User: The target is glutaredoxin-1 from Enterobacterales.

Target sequence: MYVVIFGNRSCPYCILAKEFAKKIKDNCNDFDYRYVDIYSENITKEDLSKIAGKHIETVPQIFIDKKHIGGYIDFKSYIEMLNK

Starting nanobody, numbered sequentially along the chain: QVQLVESGGGSVQAGGSLRLSCAASGSTSRIYSMAWFRQAPGKGREGVAVIGSSTKYADAVKGRFTISQDNAKNTLYLQMNSLKPEDTAMYYCAADNLLSLGRPSFRPEYYDYWGQGTQVTVSS

Predicted structure:
């Protein structure tokens, strides 16, 4: 499983998403992730909308195996569904 | 935009060593991972080594080749030891960007930027 998280350094849900992904990686060998700071990399919501294939107004935005999942709550729910 | 320029290729006898360099310029802060690929005459382009969140090597080069990069990610290196005639190929530096959704891999289609290549020739 490969997760890409777009966020910023001060967003509480972005920090939670990054920490959640790190925790999974520390406990699972078949998991890796990428965290991309959109502010420091000058990545716009327009850029995110193009790769998600829909209108994006907020961060974080999480992609799992190239599929747009949504924000932190969606990410957490997705992982919890796999563990049932 | 990112420009990649390889150097350090040449001719060497089997068992010898070469060190390839790839200088990156432009918007290098947007590079996520880098890789070396190679292409022998009449063959497809194949992955040699990848450096990103982890390091990967093709089976054919494990234990003989070492990929590395400087702290600023401006220069990529490939140290090639115990060279064999089968290592003869054009060697290419490649890089992907932060908007890539894919894991760094040996699949050339995942890389956004490519160098012109440097020739390595290993004679018996």
């Amino acid at each position: 499983m490969y997760v890409v998280i777009f966020g910023n350094r001060s967003c509480p849900y972005c920090i939670l998403a990054k920490e959640f992904a790190k925790k999974i990686k520390d406990n699972c060998n078949d998991f890796d992730y990428r965290y991309v700071d959109i502010y420091s990399e000058n990545i716009t919501k327009e850029d995110l909308s193009k790769i998600a294939g829909k209108h994006i107004e907020t961060v974080p935005q999480i992609f799992i195996d190239k599929k747009h999942i949504g924000g932190y709550i969606d990410f957490k729910s997705y992982i919890e569904m796999l563990n049932k | 935009q990112v420009q990649l320029v390889e150097s350090g290729g040449g001719s060497v006898q089997a068992g010898g060593s070469l060190r390839l360099s790839c200088a990156a310029s432009g918007s290098t802060s947007r590079i996520y991972s880098m890789a070396w690929f190679r292409q022998a005459p009449g063959k497809g382009r194949e992955g040699v080594a990848v450096i990103g969140s982890s390091t990967k090597y093709a089976d054919a080069v494990k234990g003989r080749f070492t990929i590395s990069q400087d702290n600023a990610k401006n220069t990529l290196y490939l140290q090639m030891n115990s060279l064999k005639p089968e290592d003869t190929a054009m060697y290419y530096c490649a890089a992907d960007n932060l908007l890539s959704l894919g894991r760094p891999s040996f699949r050339p289609e995942y890389y956004d930027y490519w160098g012109q290549g440097t020739q390595v020739t290993v004679s018996s």

All structures and outcomes here come from computational prediction and may not reflect real binding.

For the first trial, would the binder swaps L99->V + R103->V improve our hit against the target?

Reply: No, the prediction is a setback. In the starting CDR3 loop, L99 rests against target F6 and I43, while R103 hydrogen-bonds to the backbone of target M1 and lies against Y2. The variant cannot be placed with confidence. Valine has less reach than either residue and no polar side chain, so either swap could be responsible.

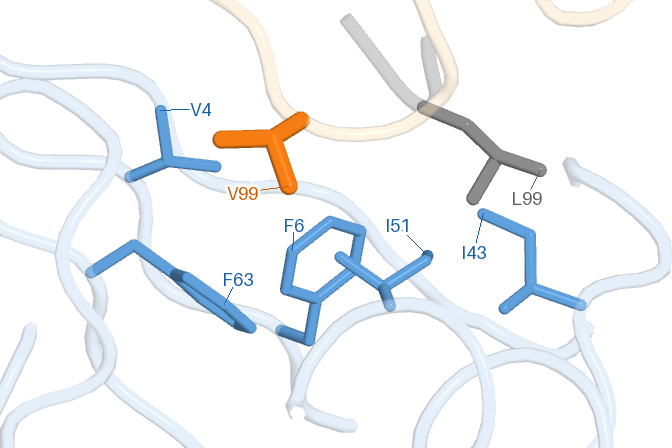
L99->V near target F6, I43 and I51, with the old side chain gray, the new one orange and target residues blue. The close-ups each come from a single predicted structure, whose polar contacts are dashed; the description keeps to bonds found in a majority of the models.

User: Verdict on P104->M?

Reply: Detrimental, as modelled. P104 in CDR3 only grazes target Y2 and R34, yet with methionine the binder has no reliable placement. Proline restricts the backbone, so its value may lie in shaping the loop.

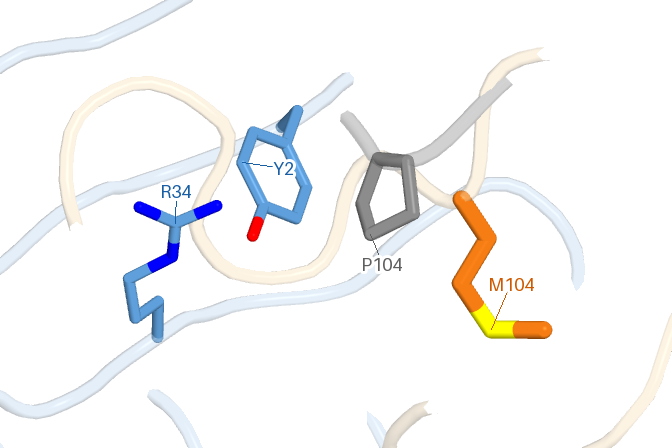
P104->M near target Y2 and R34, with the variant overlaid on the earlier design's pose.

User: Statement: S100->V would impair recognition of the target. True?

Reply: True, recognition is predicted to suffer. S100 in CDR3 hydrogen-bonds to target R34 through its backbone, and the variant's position is uncertain. Valine has the same backbone groups, so that contact alone doesn't explain the loss. Its branched side chain may suit the loop poorly.

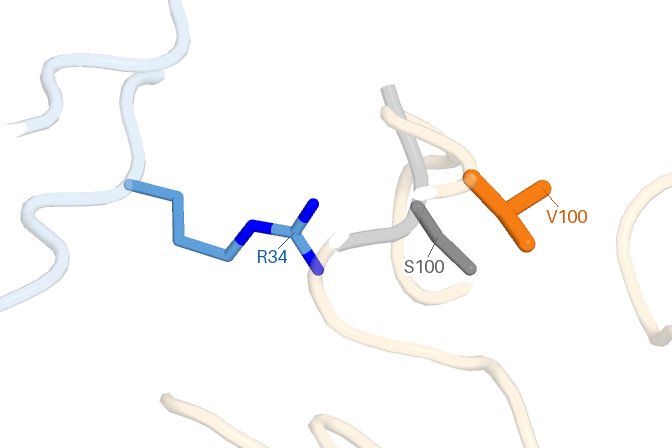
S100->V beside target R34.

User: Would S53->A + L99->K + G102->R + Y110->H strengthen how the binder grips the target?

Reply: No, the expected grip weakens. S53 in CDR2 has no stable contact, but in CDR3, L99 meets target F6 and I43, the G102 backbone bonds to R34, and Y110 leans on K66. No dependable pose emerges for the variant. A charged lysine against hydrophobic residues is a plausible cause, though four simultaneous swaps leave that open.

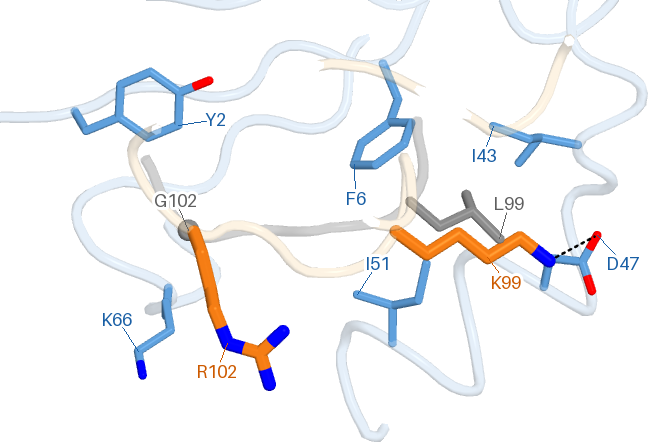
L99->K and G102->R with target Y2, F6, I43, D47, I51 and K66.

User: hey, S29->R: good idea or bad idea for binding?

Reply: Good idea, predicted affinity rises. S29 in CDR1 only brushes target E41, whereas arginine hydrogen-bonds to the backbone of S40, in a target helix. Its longer side chain probably spans a gap that serine cannot. This becomes the best design so far.

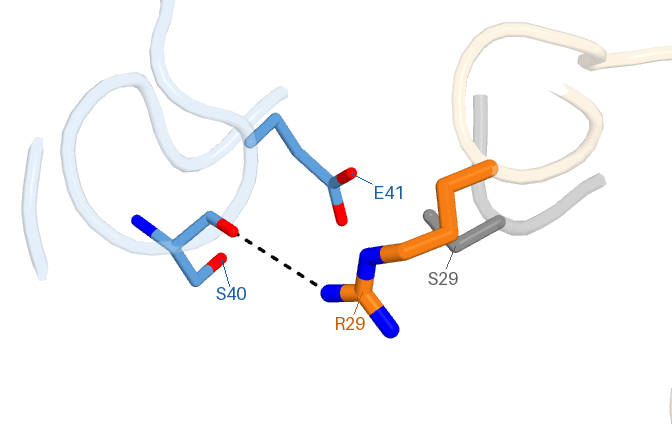
S29->R beside target S40 and E41.

User: Would adding L99->M + R103->W to the best design so far improve our hit?

Reply: No, a large setback is predicted. L99 now touches target D47 as well as F6 and I43, and R103 still bonds to the M1 backbone and rests on Y2. The variant has no trustworthy placement. Methionine is hydrophobic but more flexible than leucine, and tryptophan is bulkier and stiffer than arginine. Either could spoil the fit.

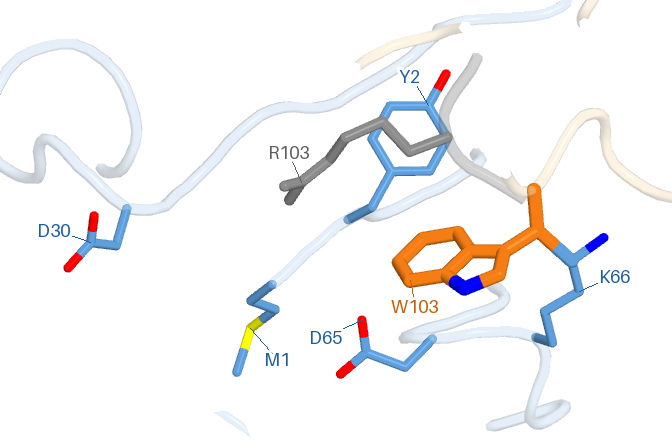
R103->W near target M1, Y2, D65 and K66.

User: Verdict on N97->R?

Reply: Strongly detrimental, by the prediction. In the best design so far, N97 in CDR3 makes only glancing contact with target R34, and with arginine the binder's position becomes uncertain. So faint a contact doesn't explain so large a drop.

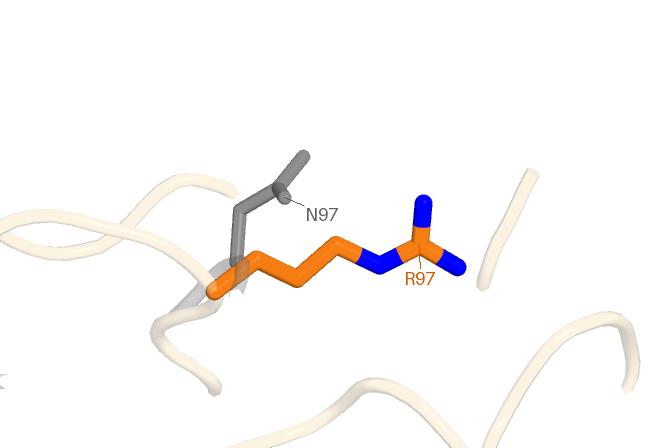
N97->R overlaid on the earlier design's pose, with no target residue close enough to be drawn.

User: Statement: L99->H + G102->Q would impair recognition of the target. True?

Reply: True, predicted recognition is badly impaired. L99 sits against target F6, I43 and D47, and the G102 backbone bonds to R34, but the variant cannot be docked confidently. A polar histidine may suit that largely hydrophobic patch poorly, although glutamine's share is not isolated.

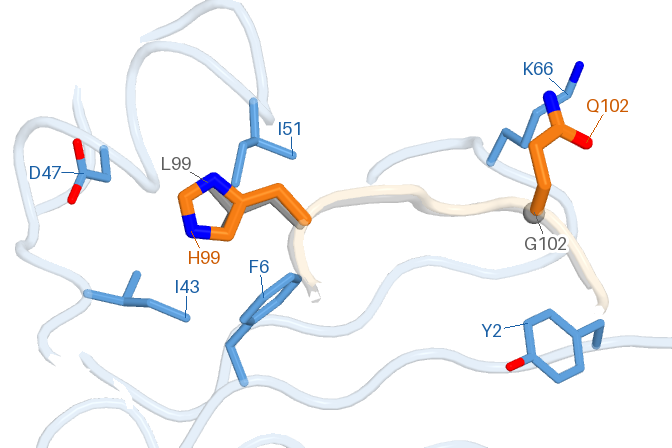
L99->H and G102->Q with target Y2, F6, I43, D47, I51 and K66.

User: Would L101->G + G102->R strengthen the binder's grip?

Reply: No, the modelled grip weakens sharply. L101 in CDR3 nestles against target F6, F63 and K66, next to G102 and its bond to R34. The variant finds no convincing pose. Glycine removes the whole side chain that meets those aromatic rings, which makes it the likelier culprit, though arginine arrives with it.

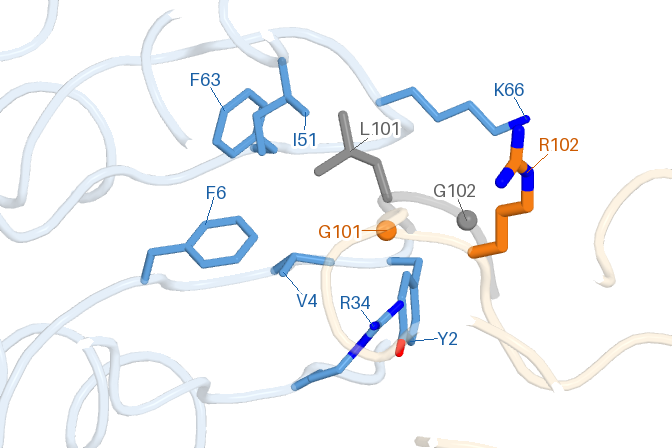
L101->G and G102->R near target F6, R34, F63 and K66, overlaid on the earlier design's pose.

User: hey, S53->D + L98->I: good idea or bad idea for binding?

Reply: Good idea, computed affinity goes up. In CDR3, I98 keeps leucine's backbone bond to target R34 and its contact with V36, but touches I43 in place of E41. In CDR2, the light contact at position 53 moves from target D32 to Y33 and R34, where aspartate's negative charge may be welcome.

Elsewhere, binder R30 trades its bond to the target E41 backbone for a salt bridge with D47, and L99 reaches target I51. Better hydrophobic packing and charge pairing could both contribute. Both swaps join the best design so far.

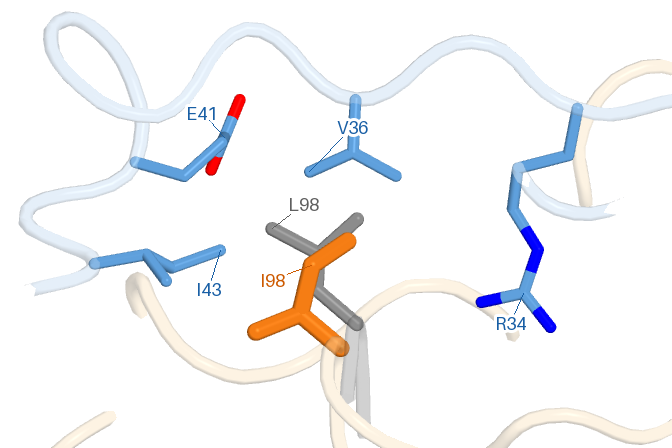
L98->I among target R34, V36, E41 and I43.

User: Would the G102->R + F106->L variant improve our hit over the best design so far?

Reply: No, it's predicted to be a lateral change. R102 lacks glycine's backbone bond to target R34 and only skims Y2 and R34. Position 106 in CDR3 has no lasting contact either way. Binder I98, L101 and P104 gain packing on target E41, V4 and Y2 respectively, while S100 loses its bond to R34 and R103 loses a salt bridge with target D32. Gains and losses seem to cancel, and the swaps are not kept.

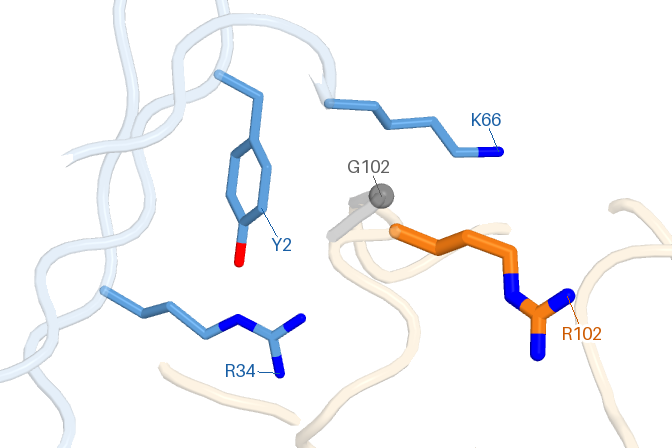
G102->R near target Y2, R34 and K66.

User: Verdict on Y32->F + G52->A + G102->R + F106->L?

Reply: Beneficial, as predicted, and all four are carried forward. F32 in CDR1 lies against target R34 just as tyrosine does, so the hydroxyl seems dispensable. R102 retains the backbone bond to R34 and also meets target K66. Neither position 52 in CDR2 nor 106 holds a steady contact. Again, I98 and L101 gain target E41 and V4, while the S100 bond and R103 salt bridge disappear.

The previous trial differs only in lacking Y32->F + G52->A, so one or both of those tip the balance, perhaps by settling the loops.

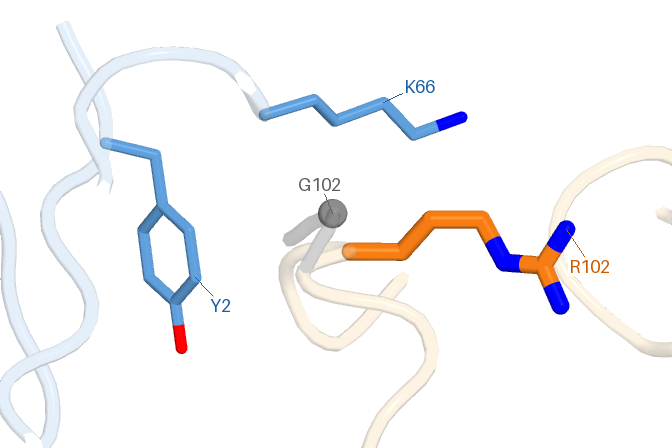
G102->R with target Y2 and K66.

User: Statement: R30->G + N97->R would impair recognition of the target. True?

Reply: Not true; recognition is expected to improve, making this the best design so far. Glycine in CDR1 gives up R30's bond to the target N42 backbone and its salt bridge with D47. R97, like asparagine, hardly reaches target R34, and the one gain is L101 packing against target I51.

These contacts don't fully explain the result. N97->R alone fares much worse in an earlier design, so context matters. Removing R30 might relieve crowding or charge repulsion, but other swaps have also accumulated since then.

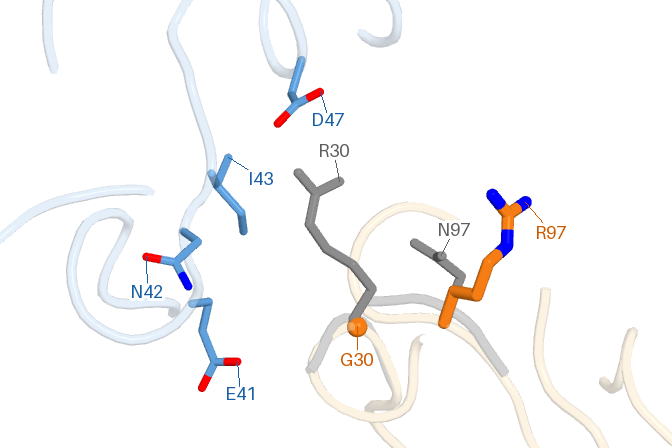
R30->G and N97->R with target E41, N42, I43 and D47.

User: Would R29->G + P104->A strengthen how the binder grips the target?

Reply: No, the predicted grip is far weaker. R29 bonds to the target S40 backbone and P104 now rests on target Y2, while the variant has no secure pose. Both losses are plausible causes, since earlier single swaps favor arginine over serine at 29 and proline over methionine at 104.

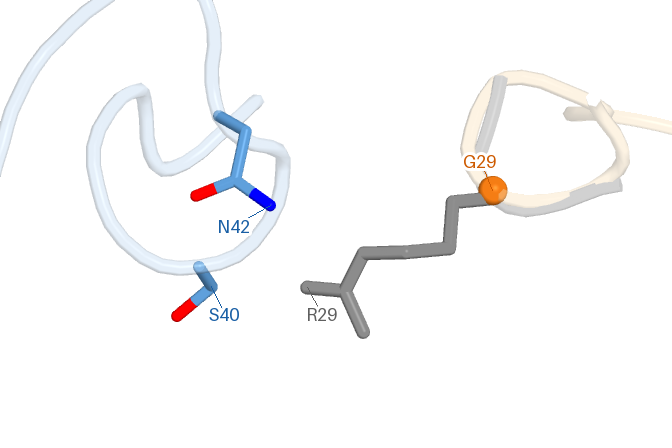
R29->G near target S40 and N42, overlaid on the earlier design's pose.

User: hey, L99->Y + L101->I: good idea or bad idea for binding?

Reply: Bad idea; modelled binding drops steeply. Y99 keeps target F6, I43 and I51 but loses D47. I101 keeps target F6, F63 and K66 but loses V4 and I51. Both residues can pack against hydrophobic surfaces, so shape is the likely issue: tyrosine is larger, and isoleucine branches closer to the backbone. Their separate effects are unknown.

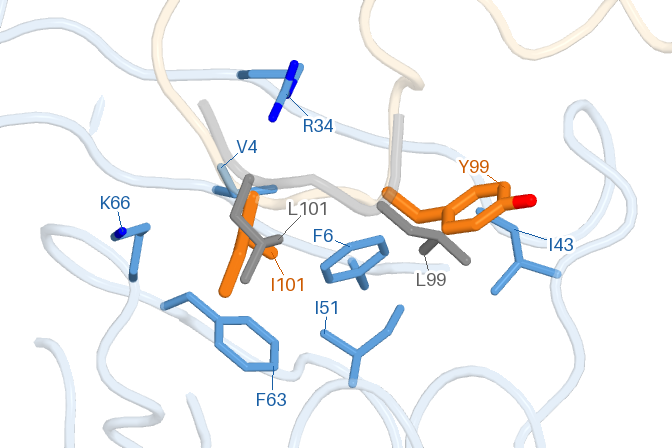
L99->Y and L101->I against target V4, F6, I43, I51, F63 and K66.

User: Would adding R29->I + L99->D to the best design so far improve our hit?

Reply: No, the prediction is a major setback. I29 cannot make arginine's bond to the target S40 backbone. D99 keeps only target I51, losing F6, I43 and D47, and a negative charge probably sits badly beside hydrophobic residues and another aspartate.

The binder also shifts. The backbones of its G30 and F32 now bond to target R34, and its I31 meets E41. These evidently don't make up for the losses, which include F32's packing on R34 and I98's contacts with R34 and E41.

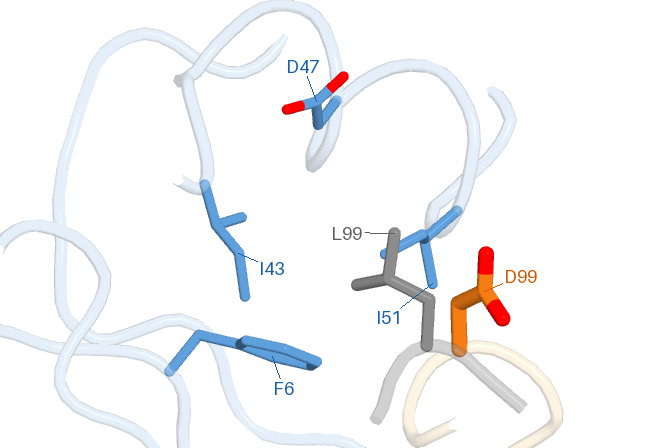
L99->D near target F6, I43, D47 and I51.

User: Verdict on F32->V + R103->T?

Reply: Highly detrimental, according to the prediction. V32 still touches target R34 and T103 still touches Y2, but the bond to the M1 backbone is gone, as are the backbone bonds from binder I98 and R102 to R34. Binder R29 gains packing on target N42, D53 a salt bridge with R34, and I98 packing on F6. The smaller side chains may let CDR3 slip along the target, though neither swap can be singled out.

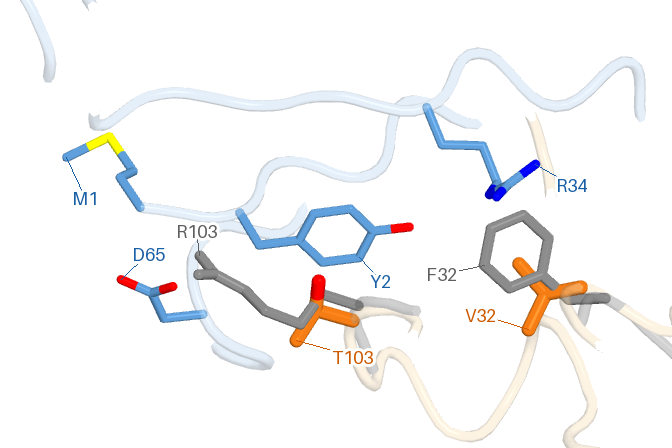
F32->V and R103->T with target M1, Y2, R34 and D65.

User: Which design comes out best overall, and what does this target want from a binder?

Reply: The best carries S29->R + R30->G + Y32->F + G52->A + S53->D + N97->R + L98->I + G102->R + F106->L. It is predicted to bind far better than the start, with a confidently modelled interface.

Final sequence: QVQLVESGGGSVQAGGSLRLSCAASGSTRGIFSMAWFRQAPGKGREGVAVIADSTKYADAVKGRFTISQDNAKNTLYLQMNSLKPEDTAMYYCAADRILSLRRPSLRPEYYDYWGQGTQVTVSS

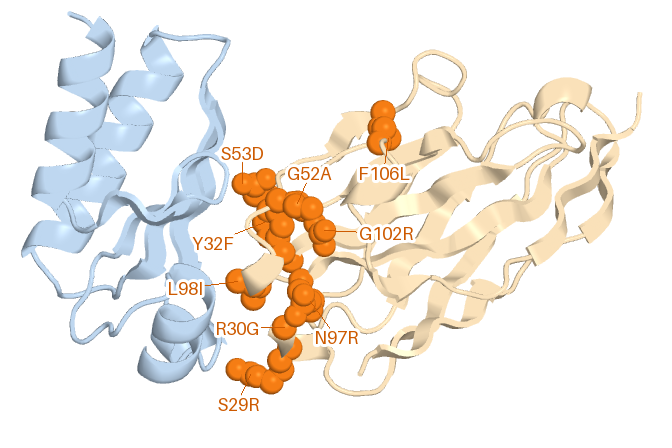
The final complex, with the target pale blue, the binder pale orange and side chains that differ from the start as orange spheres.

The predictions favor a hydrophobic center supplied by CDR3. Binder L99 covers target F6, I43, D47 and I51, L101 covers V4, F6, I51, F63 and K66, and I98 meets V36 and E41. Leucine looks best at 99 and 101: every variant replacing either fares worse, though always alongside other swaps.

Around that center, they favor backbone hydrogen bonds from binder positions 98 and 102 to R34 in a target strand, with the aromatic F32 against that same residue. Long hydrogen-bond donors suit the edges, where binder R29 and R103 reach the backbones of target S40 and M1. Binder P104 rests on target Y2 and may hold the loop's shape.

The predictions argue against charge or extra bulk at binder position 99, shortening 101 or 103, valine at 100, and replacing R29 or P104. Arginine at 97 or 102 appears in improved designs only alongside other swaps, so neither should be expected to help alone.